# Editing an antibody against a Saprospirales endonuclease domain-containing protein

Target, an endonuclease domain-containing protein from Saprospirales: MSYKTVLELARWMRTNPTPAEQIFWSKVRNKKFYGLKFYRQYIIEHSNILGSKSFFISDFYCHQGKTIIEIDGDIHHYQMEYDQLREERLIEMEYNILRFENDLVLNNWNAVESELKRKLLL

Starting antibody Fv, with heavy chain (HC) and light chain (LC) each numbered sequentially: VH: QVHLQQSGAELMKPGASVKISCKATGYSLKDAEIEWVKQRPGHGLEWLGEIIPKFGIIHYNEKFKGKATFTTDTSSNTAYMQLSSLTSEDSAVYYCSRRPLKGHPTYWGQGTSVTVSS VL: DIVMTQATPSIPVTPGESVSISCRSNKSLLSIFGVNYLYWFLQRPGQSPRLLIFRASKRASGVPDRFSGSGSGTAFTLRISRVEAADVGIYFCLQKYQMPKTFGAGTKLELK

Backbone model:
């Protein structure tokens, strides 16, 4: 998938959030979560084989703790090819992974906040 | 209400091509992934591939690359699958299914029977 | 390709019984995100497939709670409690972890 297509997909995803993504973003945008900077639909180049680049788009990302945050975990749709290689690359790049269920984000933000604090180690 | 209406049954000769339509109502195909699935009696289900019209993304199951071709017409909100160089192995019921780019509801068309005569 | 195996092609049941349907993969479907990309479908006679369970354990909208999914990695189970006549048909598992997406051969649930 070309970088141009990845950018278009990421832009679309930012403008078409799920309800859980909207809530998560409302709580963390503008450094509202303990002064930490969060990004939506963050693009990670995980491989470059002979000039052919491959990308992963996370739901959210925080540079503190190099942490990828996934809501609902349904990321396979546009990145199914090379799933095993992609996972190996993200692990080699030392990204930390958090995943939250939609229902937890929608209905129990305190639990989400506690896990974010624990993982980001404030 | 999302609905997928597929074109009717096709009786085809070997070597011909056939084009199956899948018309969506209640939802724009621009905001969906459309998948195609083959079902032969007694042989289960095979995923043929997917198309995401908004981004021009097409993925074929390698087994069916060159056999199946996916297109869409966003003005008529219709997805198409063309099968080329038909053989008896292509005799099957073909389904389109639709999934939103985010979320989980999946809708299936009613199926299109393709019969390739000997 | 990931091979999905449903070892039991047919299960006879009496209405009111509980039944379990198994599905195995030759490769783990558990992602680094802690998600199992395993899905269950029911195809009733003469109908198109219908999604029952997504991501191994989540019921699709409108699916009764007597359907439940469990398992992780390479082994998965669909449990149907209090089987009804409307539950007859063929149950398929599907993996979406790796392309091409692949289905199990199906398990037919039929009344005794």
């Amino acid at each position: 998938m070309s970088y141009k297509t990845v950018l278009e997909l990421a832009r679309w995803m930012r403008t078409n959030p799920t309800p859980a993504e909207q809530i998560f973003w409302s709580k963390v945008r503008n450094k509202k979560f303990y002064g930490l900077k969060f990004y939506r639909q963050y693009i990670i180049e995980h491989s470059n084989i002979l000039g052919s680049k491959s990308f992963f788009i996370s739901d959210f990302y925080c540079h503190q703790g190099k942490t990828i945050i996934e809501i609902d975990g349904d990321i396979h749709h546009y990145q199914m090819e090379y799933d095993q290689l992609r996972e190996e690359r993200l692990i080699e790049m030392e990204y930390n992974i958090l995943r939250f269920e939609n229902d937890l984000v929608l209905n129990n933000w305190n639990a989400v906040e506690s896990e974010l604090k624990r993982k980001l180690l404030l | 209400q999302v609905h997928l209406q597929q074109s009717g049954a096709e009786l085809m000769k070997p070597g011909a091509s056939v084009k199956i339509s899948c018309k969506a109502t209640g939802y724009s195909l621009k905001d969906a992934e459309i998948e195609w699935v083959k079902q032969r009696p007694g042989h289960g289900l095979e995923w043929l591939g997917e198309i995401i019209p908004k981004f021009g993304i097409i993925h074929y199951n390698e087994k069916f690359k060159g056999k199946a071709t996916f297109t869409t017409d966003t003005s008529s909100n219709t997805a198409y699958m063309q099968l080329s160089s038909l053989t008896s192995e292509d005799s099957a019921v073909y389904y389109c299914s639709r999934r939103p780019l985010k979320g989980h509801p999946t809708y299936w068309g009613q199926g299109t029977s393709v019969t390739v005569s000997s | 390709d990931i091979v999905m195996t449903q070892a039991t092609p047919s299960i006879p049941v009496t209405p009111g019984e509980s039944v379990s349907i198994s599905c195995r993969s030759n490769k783990s479907l558990l992602s680094i995100f802690g998600v199992n990309y395993l899905y269950w479908f029911l195809q009733r006679p003469g109908q198109s497939p219908r999604l029952l369970i997504f991501r191994a354990s989540k019921r699709a909208s409108g699916v009764p709670d007597r359907f439940s999914g469990s398992g992780s990695g390479t082994a998965f189970t669909l449990r149907i409690s209090r089987v009804e006549a409307a539950d007859v048909g063929i149950y398929f598992c599907l993996q979406k972890y790796q392309m091409p997406k692949t289905f199990g051969a199906g398990t037919k649930l039929e009344l005794k």

All structures and binding outcomes here are computed, and none has been checked by experiment.

## Trial 1: LC F33R

With LC F33R, predicted binding drops sharply. In the parent sequence, LC Phe33 in CDR-L1 rests against target Phe56, Glu70 and Ile97, and its backbone hydrogen-bonds to target Arg99. The variant cannot be placed reliably on the target. A flexible, charged arginine is probably a poor substitute for a ring on this partly hydrophobic surface.

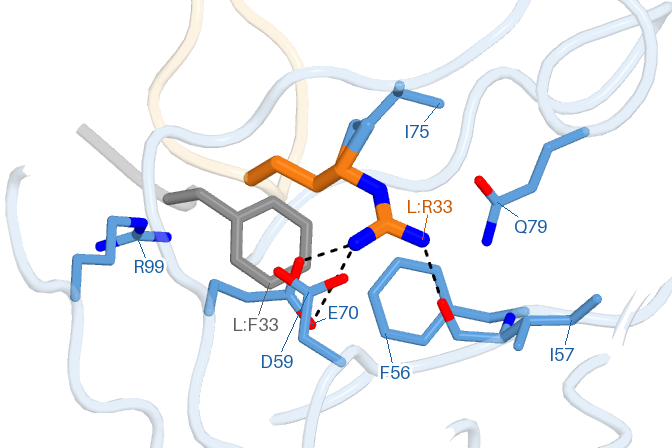
LC F33R near target Phe56, Glu70 and Arg99, with the old side chain gray, the new one orange and target residues blue. The close-ups each come from a single predicted structure, whose polar contacts are dashed; the description keeps to bonds found in a majority of the models.

## Trial 2: LC S31K

Between the LC S31K variant and the parent sequence, the parent is the better predicted binder by far. LC Ser31 in CDR-L1 only grazes target Glu87. Lysine might seem a natural partner for that acid, but no dependable binding mode emerges. So slight an original contact does not explain the loss.

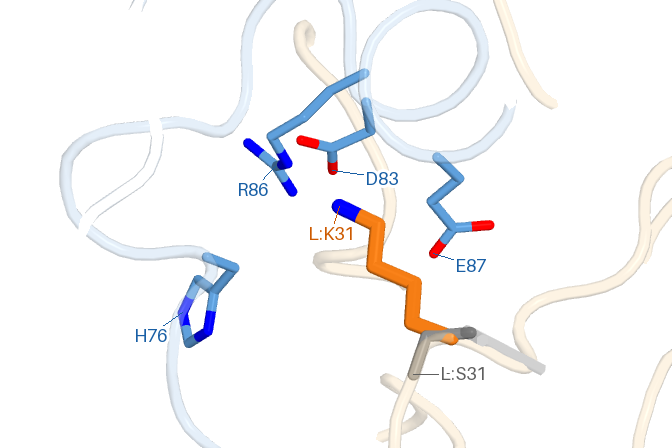
LC S31K laid onto the parent's pose, near target Asp83, Arg86 and Glu87.

## Trial 3: HC F55Y

The binder with HC F55Y is predicted to fall well short of the parent sequence. HC Phe55 in CDR-H2 lies along a target helix, touching Glu8, Leu9 and Trp12. Tyrosine adds only a hydroxyl, yet the variant's position becomes uncertain. The site may lack room or a polar partner for that group.

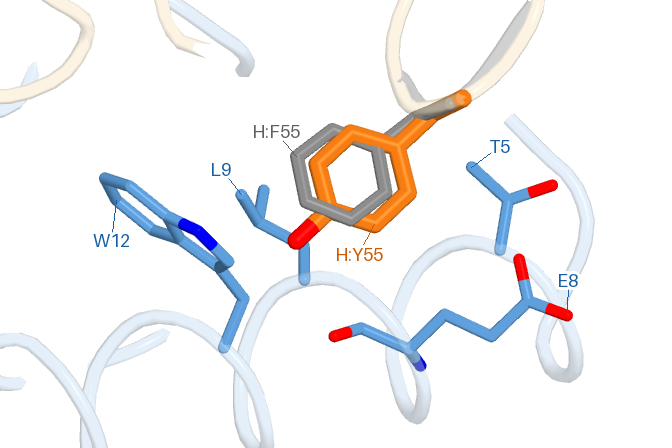
HC F55Y laid onto the parent's pose, beside target Glu8, Leu9 and Trp12.

## Trial 4: LC S31G/Y37W/Y39L

If LC S31G/Y37W/Y39L is tested, it is expected to come out far behind the parent sequence. Among these CDR-L1 residues, Tyr37 hydrogen-bonds to the backbone of target Gly73, Ser31 brushes target Glu87, and Tyr39 has no lasting contact. The variant yields no trustworthy complex. Tryptophan lacks tyrosine's hydroxyl and glycine may loosen the loop, but the effects cannot be separated.

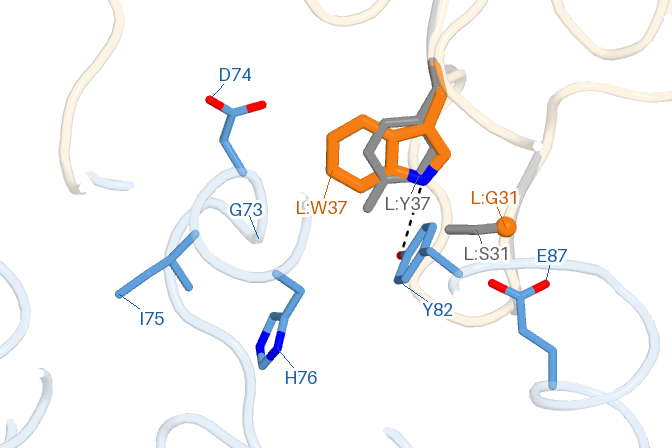
LC Y37W and S31G, with target Gly73, Asp74, Tyr82 and Glu87.

## Trial 5: HC E33K with LC F33S/Y97F

HC E33K with LC F33S/Y97F renders the binder less potent in the prediction, and its placement is unresolved. In the parent sequence, HC Glu33 in CDR-H1 hydrogen-bonds to target His77, and LC Tyr97 in CDR-L3 to target Glu87. The edits reverse the glutamate's charge, remove the tyrosine's hydroxyl and take away the LC Phe33 ring. Any of these could contribute.

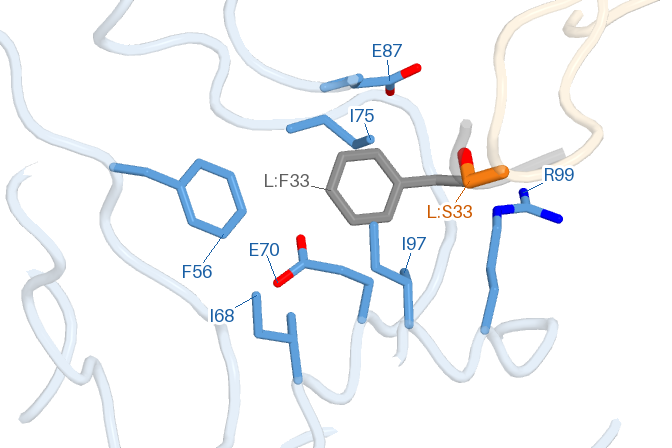
LC F33S, with target Phe56, Glu70, Ile97 and Arg99.

## Trial 6: LC Y97R

With LC Y97R, modelled binding rises. LC Tyr97 touches and hydrogen-bonds to Glu87 on a target helix, whereas the arginine forms a salt bridge with it. Arginine can still donate hydrogen bonds and adds a complementary charge, which likely accounts for the gain. This variant becomes the parent sequence.

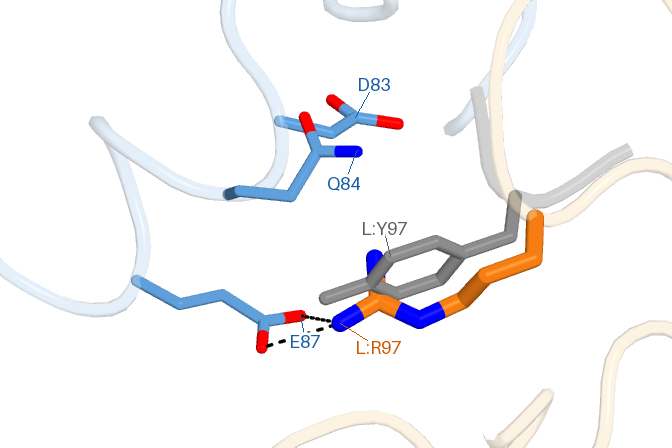
LC Y97R beside target Asp83, Gln84 and Glu87.

## Trial 7: HC K54R/K102R with LC M99F

Between the parent sequence and the variant carrying HC K54R/K102R with LC M99F, the better predicted binder is the variant. Each new side chain keeps its predecessor's partners. HC Arg54 in CDR-H2 leans on target Trp12, and LC Phe99 in CDR-L3 on target Met80. HC Arg102 in CDR-H3 touches target Trp12, Met13 and Thr18, hydrogen-bonds to the backbone of Met13 and Asn16, and forms a salt bridge with Glu21.

Elsewhere, HC Ile57 gains contact with target Thr5, while HC Leu101 loses a backbone hydrogen bond to target His77. Broader, flatter side chains may fit the same surfaces better, though no single edit can be credited. All three carry forward.

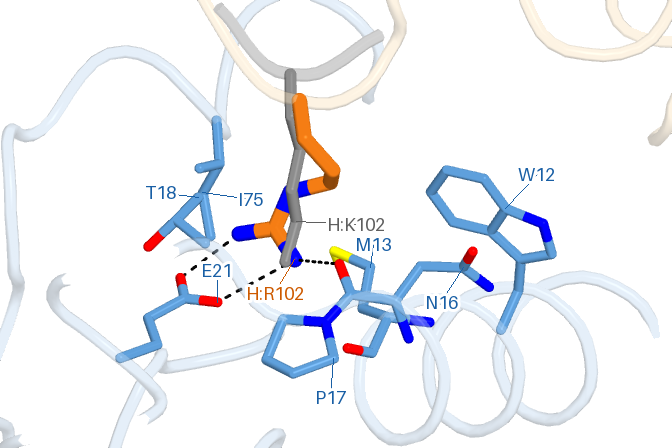
HC K102R among target Trp12, Met13, Asn16, Thr18 and Glu21.

## Trial 8: HC F55L with LC S31L/F99H

The binder with HC F55L and LC S31L/F99H underperforms the parent sequence by a wide predicted margin. HC Leu55 keeps target Leu9 but trades Glu8 and Trp12 for Thr5 and Tyr78. LC Leu31 makes fuller contact with target Glu87, while LC His99 gives up target Met80 and only skims Glu81.

The LC Arg97 salt bridge also disappears, as do the contacts of HC Ile57 with target Thr5 and LC Ile32 with target Leu90. The damage is widespread and hard to assign, but together with trial 3 it suggests that HC position 55 prefers phenylalanine.

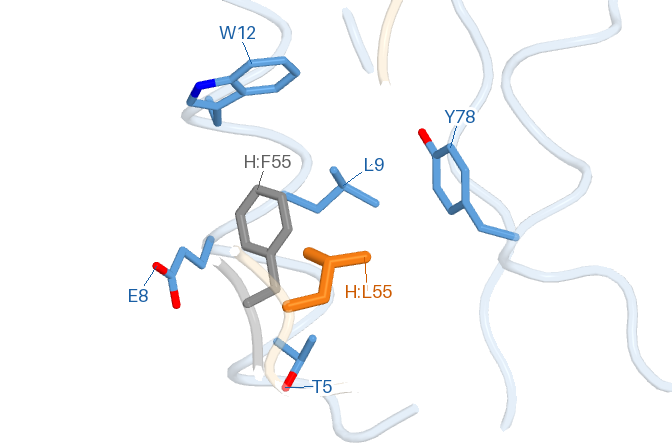
HC F55L, with target Thr5, Leu9, Trp12 and Tyr78.

## Trial 9: HC E33Y/G103S with LC K101L

If HC E33Y/G103S with LC K101L is tested, it is expected to come out about level with the parent sequence. HC Glu33 has no persistent contact in the current parent, and its replacement tyrosine settles against target His77. In CDR-L3, LC Leu101 meets target Met80, where the lysine only brushed His77. HC position 103 in CDR-H3 engages the target in neither form.

HC Glu50 also gains a hydrogen bond to target His77, and LC Arg97 a salt bridge to target Asp83. These added contacts bring no clear predicted benefit, and the edits are not kept.

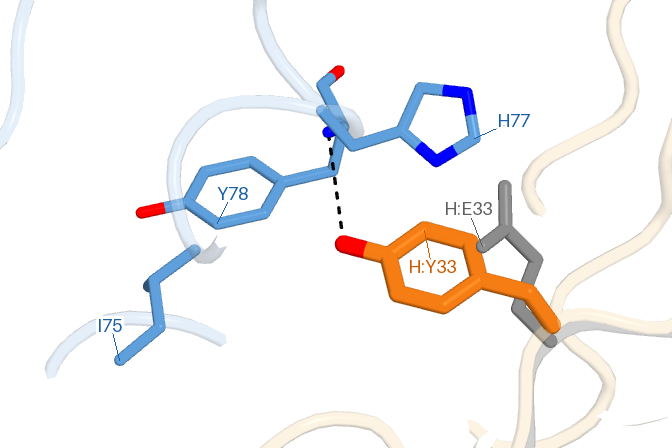
HC E33Y near target Ile75, His77 and Tyr78.

## Trial 10: HC H104E

HC H104E leaves the binder's predicted potency essentially unchanged. HC His104 in CDR-H3 hydrogen-bonds to Asp72 and Asp74 in a target loop, whereas the glutamate makes no stable contact, as might be expected of an acid facing acids. The histidine's bonds apparently contribute little, perhaps because water can replace them. The parent sequence stays.

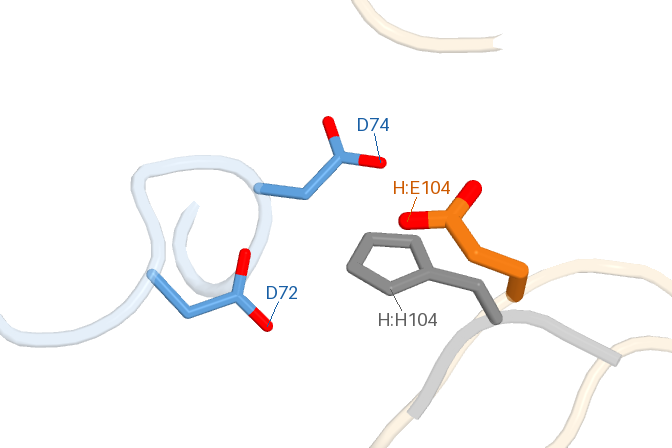
HC H104E beside target Asp72 and Asp74.

## Trial 11: HC R54V

With HC R54V, binding falls in the model. HC Arg54 lies against target Trp12, and valine loses that contact. Although hydrophobic, valine is probably too short to reach the ring. Both lysine and arginine do reach it, and their positive charges may also suit its aromatic face.

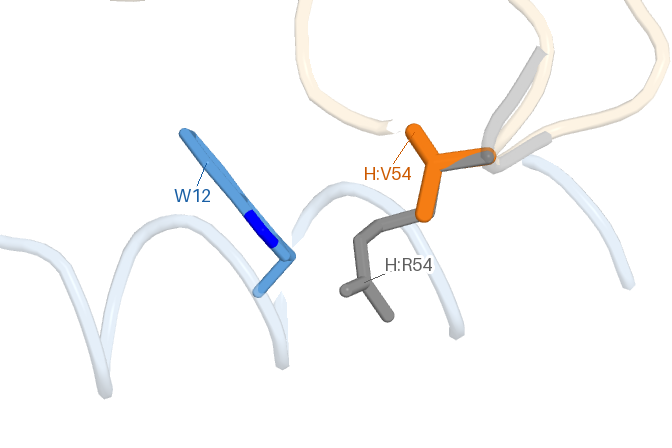
HC R54V next to target Trp12.

## Trial 12: LC V35Y/Y37T/R55Y

Between the LC V35Y/Y37T/R55Y variant and the parent sequence, the prediction favors the parent. LC Tyr35 in CDR-L1 touches target Arg99 as valine did, but LC Thr37 loses the tyrosine's hydrogen bonds to target Tyr82 and the Gly73 backbone. In CDR-L2, LC Arg55 forms salt bridges with target Asp72 and Glu101 and bonds to the Asp72 backbone, while Tyr55 merely rests against Asp72 and Asp74.

Elsewhere, LC Lys27 gains a hydrogen bond to target Gln84, and HC Arg102 loses touch with target Met13. Removing LC Arg55 ends its like-charge encounter with target Arg99, but the lost polar bonds plausibly matter more.

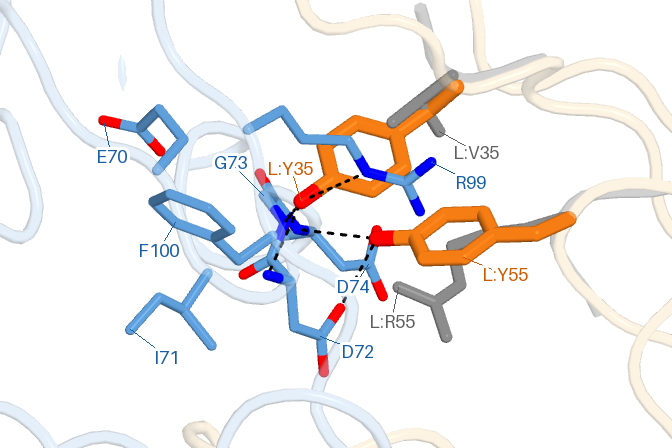
LC R55Y and V35Y, with target Asp72, Asp74 and Arg99.

## Trial 13: LC I32R/Y37F/R97Y

The binder with LC I32R/Y37F/R97Y is predicted to trail the parent sequence badly, with no reliable docked arrangement. LC Ile32 in CDR-L1 nestles against target Glu87, Leu90 and Ile97, and its backbone bonds to Glu87. Arginine would bring a charge into this largely hydrophobic spot. Meanwhile, Y37F removes a hydrogen-bonding hydroxyl and R97Y undoes the gain of trial 6, so all three are plausible causes.

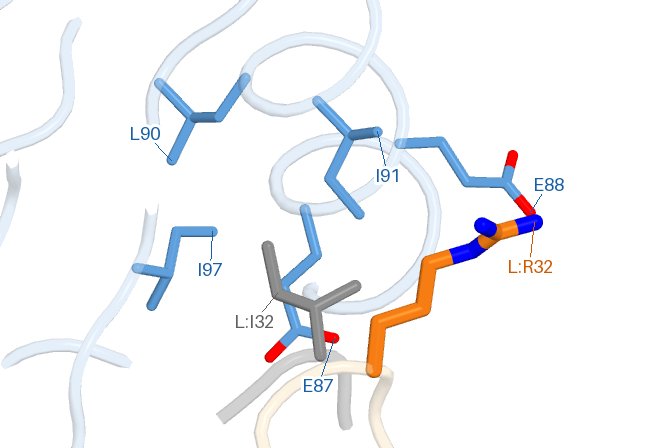
LC I32R near target Glu87, Leu90, Ile91 and Ile97.

## Trial 14: HC A32S/T106E with LC K101L

If HC A32S/T106E with LC K101L is tested, it is expected to come out ahead of the parent sequence. Neither HC position 32 in CDR-H1 nor 106 in CDR-H3 holds a contact with the target, before or after. LC Leu101 again exchanges lysine's glancing contact with target His77 for a hydrophobic one with Met80. LC Arg97 and Gln98 both gain hydrogen bonds to target Gln84.

K101L also appears in trial 9 without a net gain, so it cannot take the credit alone, and the HC edits may act indirectly through loop shape. All three are kept.

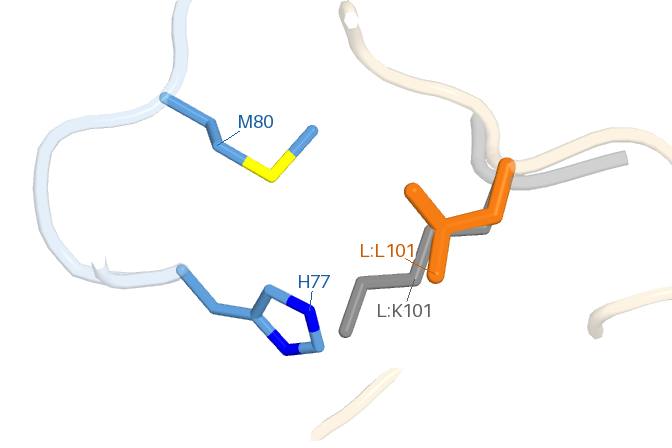
LC K101L with target His77 and Met80.

## The resulting design

The best design overall carries HC A32S/K54R/K102R/T106E and LC Y97R/M99F/K101L. It is predicted to bind far better than the starting antibody, through a confidently modelled interface.

Its sequence is: VH: QVHLQQSGAELMKPGASVKISCKATGYSLKDSEIEWVKQRPGHGLEWLGEIIPRFGIIHYNEKFKGKATFTTDTSSNTAYMQLSSLTSEDSAVYYCSRRPLRGHPEYWGQGTSVTVSS VL: DIVMTQATPSIPVTPGESVSISCRSNKSLLSIFGVNYLYWFLQRPGQSPRLLIFRASKRASGVPDRFSGSGSGTAFTLRISRVEAADVGIYFCLQKRQFPLTFGAGTKLELK

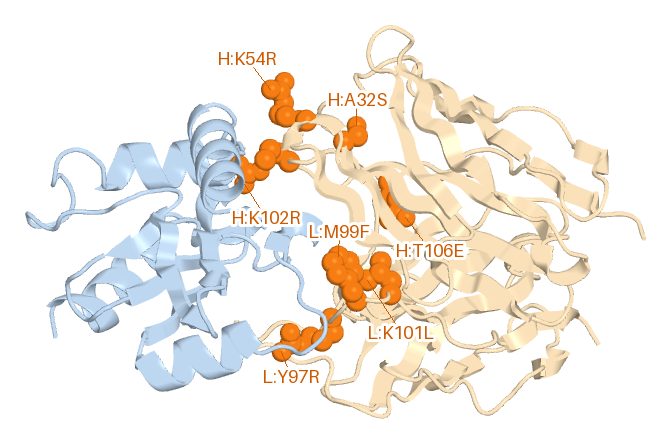
The whole final complex, with the target pale blue, the binder pale orange and side chains that differ from the start as orange spheres.

## What this target wants from a binder

Around target Trp12, the predictions favor phenylalanine at HC 55 and long, positively charged side chains at HC 54 and 102, the latter also reaching target Glu21. On the light chain, they favor keeping hydrophobic Ile32 and Phe33 against the surface formed by target Phe56, Leu90, Ile91 and Ile97.

The clearest single gain comes from arginine at LC 97, paired with target Glu87. Evidence from combined edits also supports arginine at LC 55 for target Asp72 and Glu101, tyrosine at LC 37 for the Gly73 backbone, and nonpolar residues at LC 99 and 101 for Met80. HC 104 appears more tolerant.

The predictions argue against arginine at LC 33, lysine at LC 31, an added hydroxyl at HC 55 and a short side chain at HC 54. Every variant that alters CDR-L1 fares worse in the models, so that loop seems best left intact.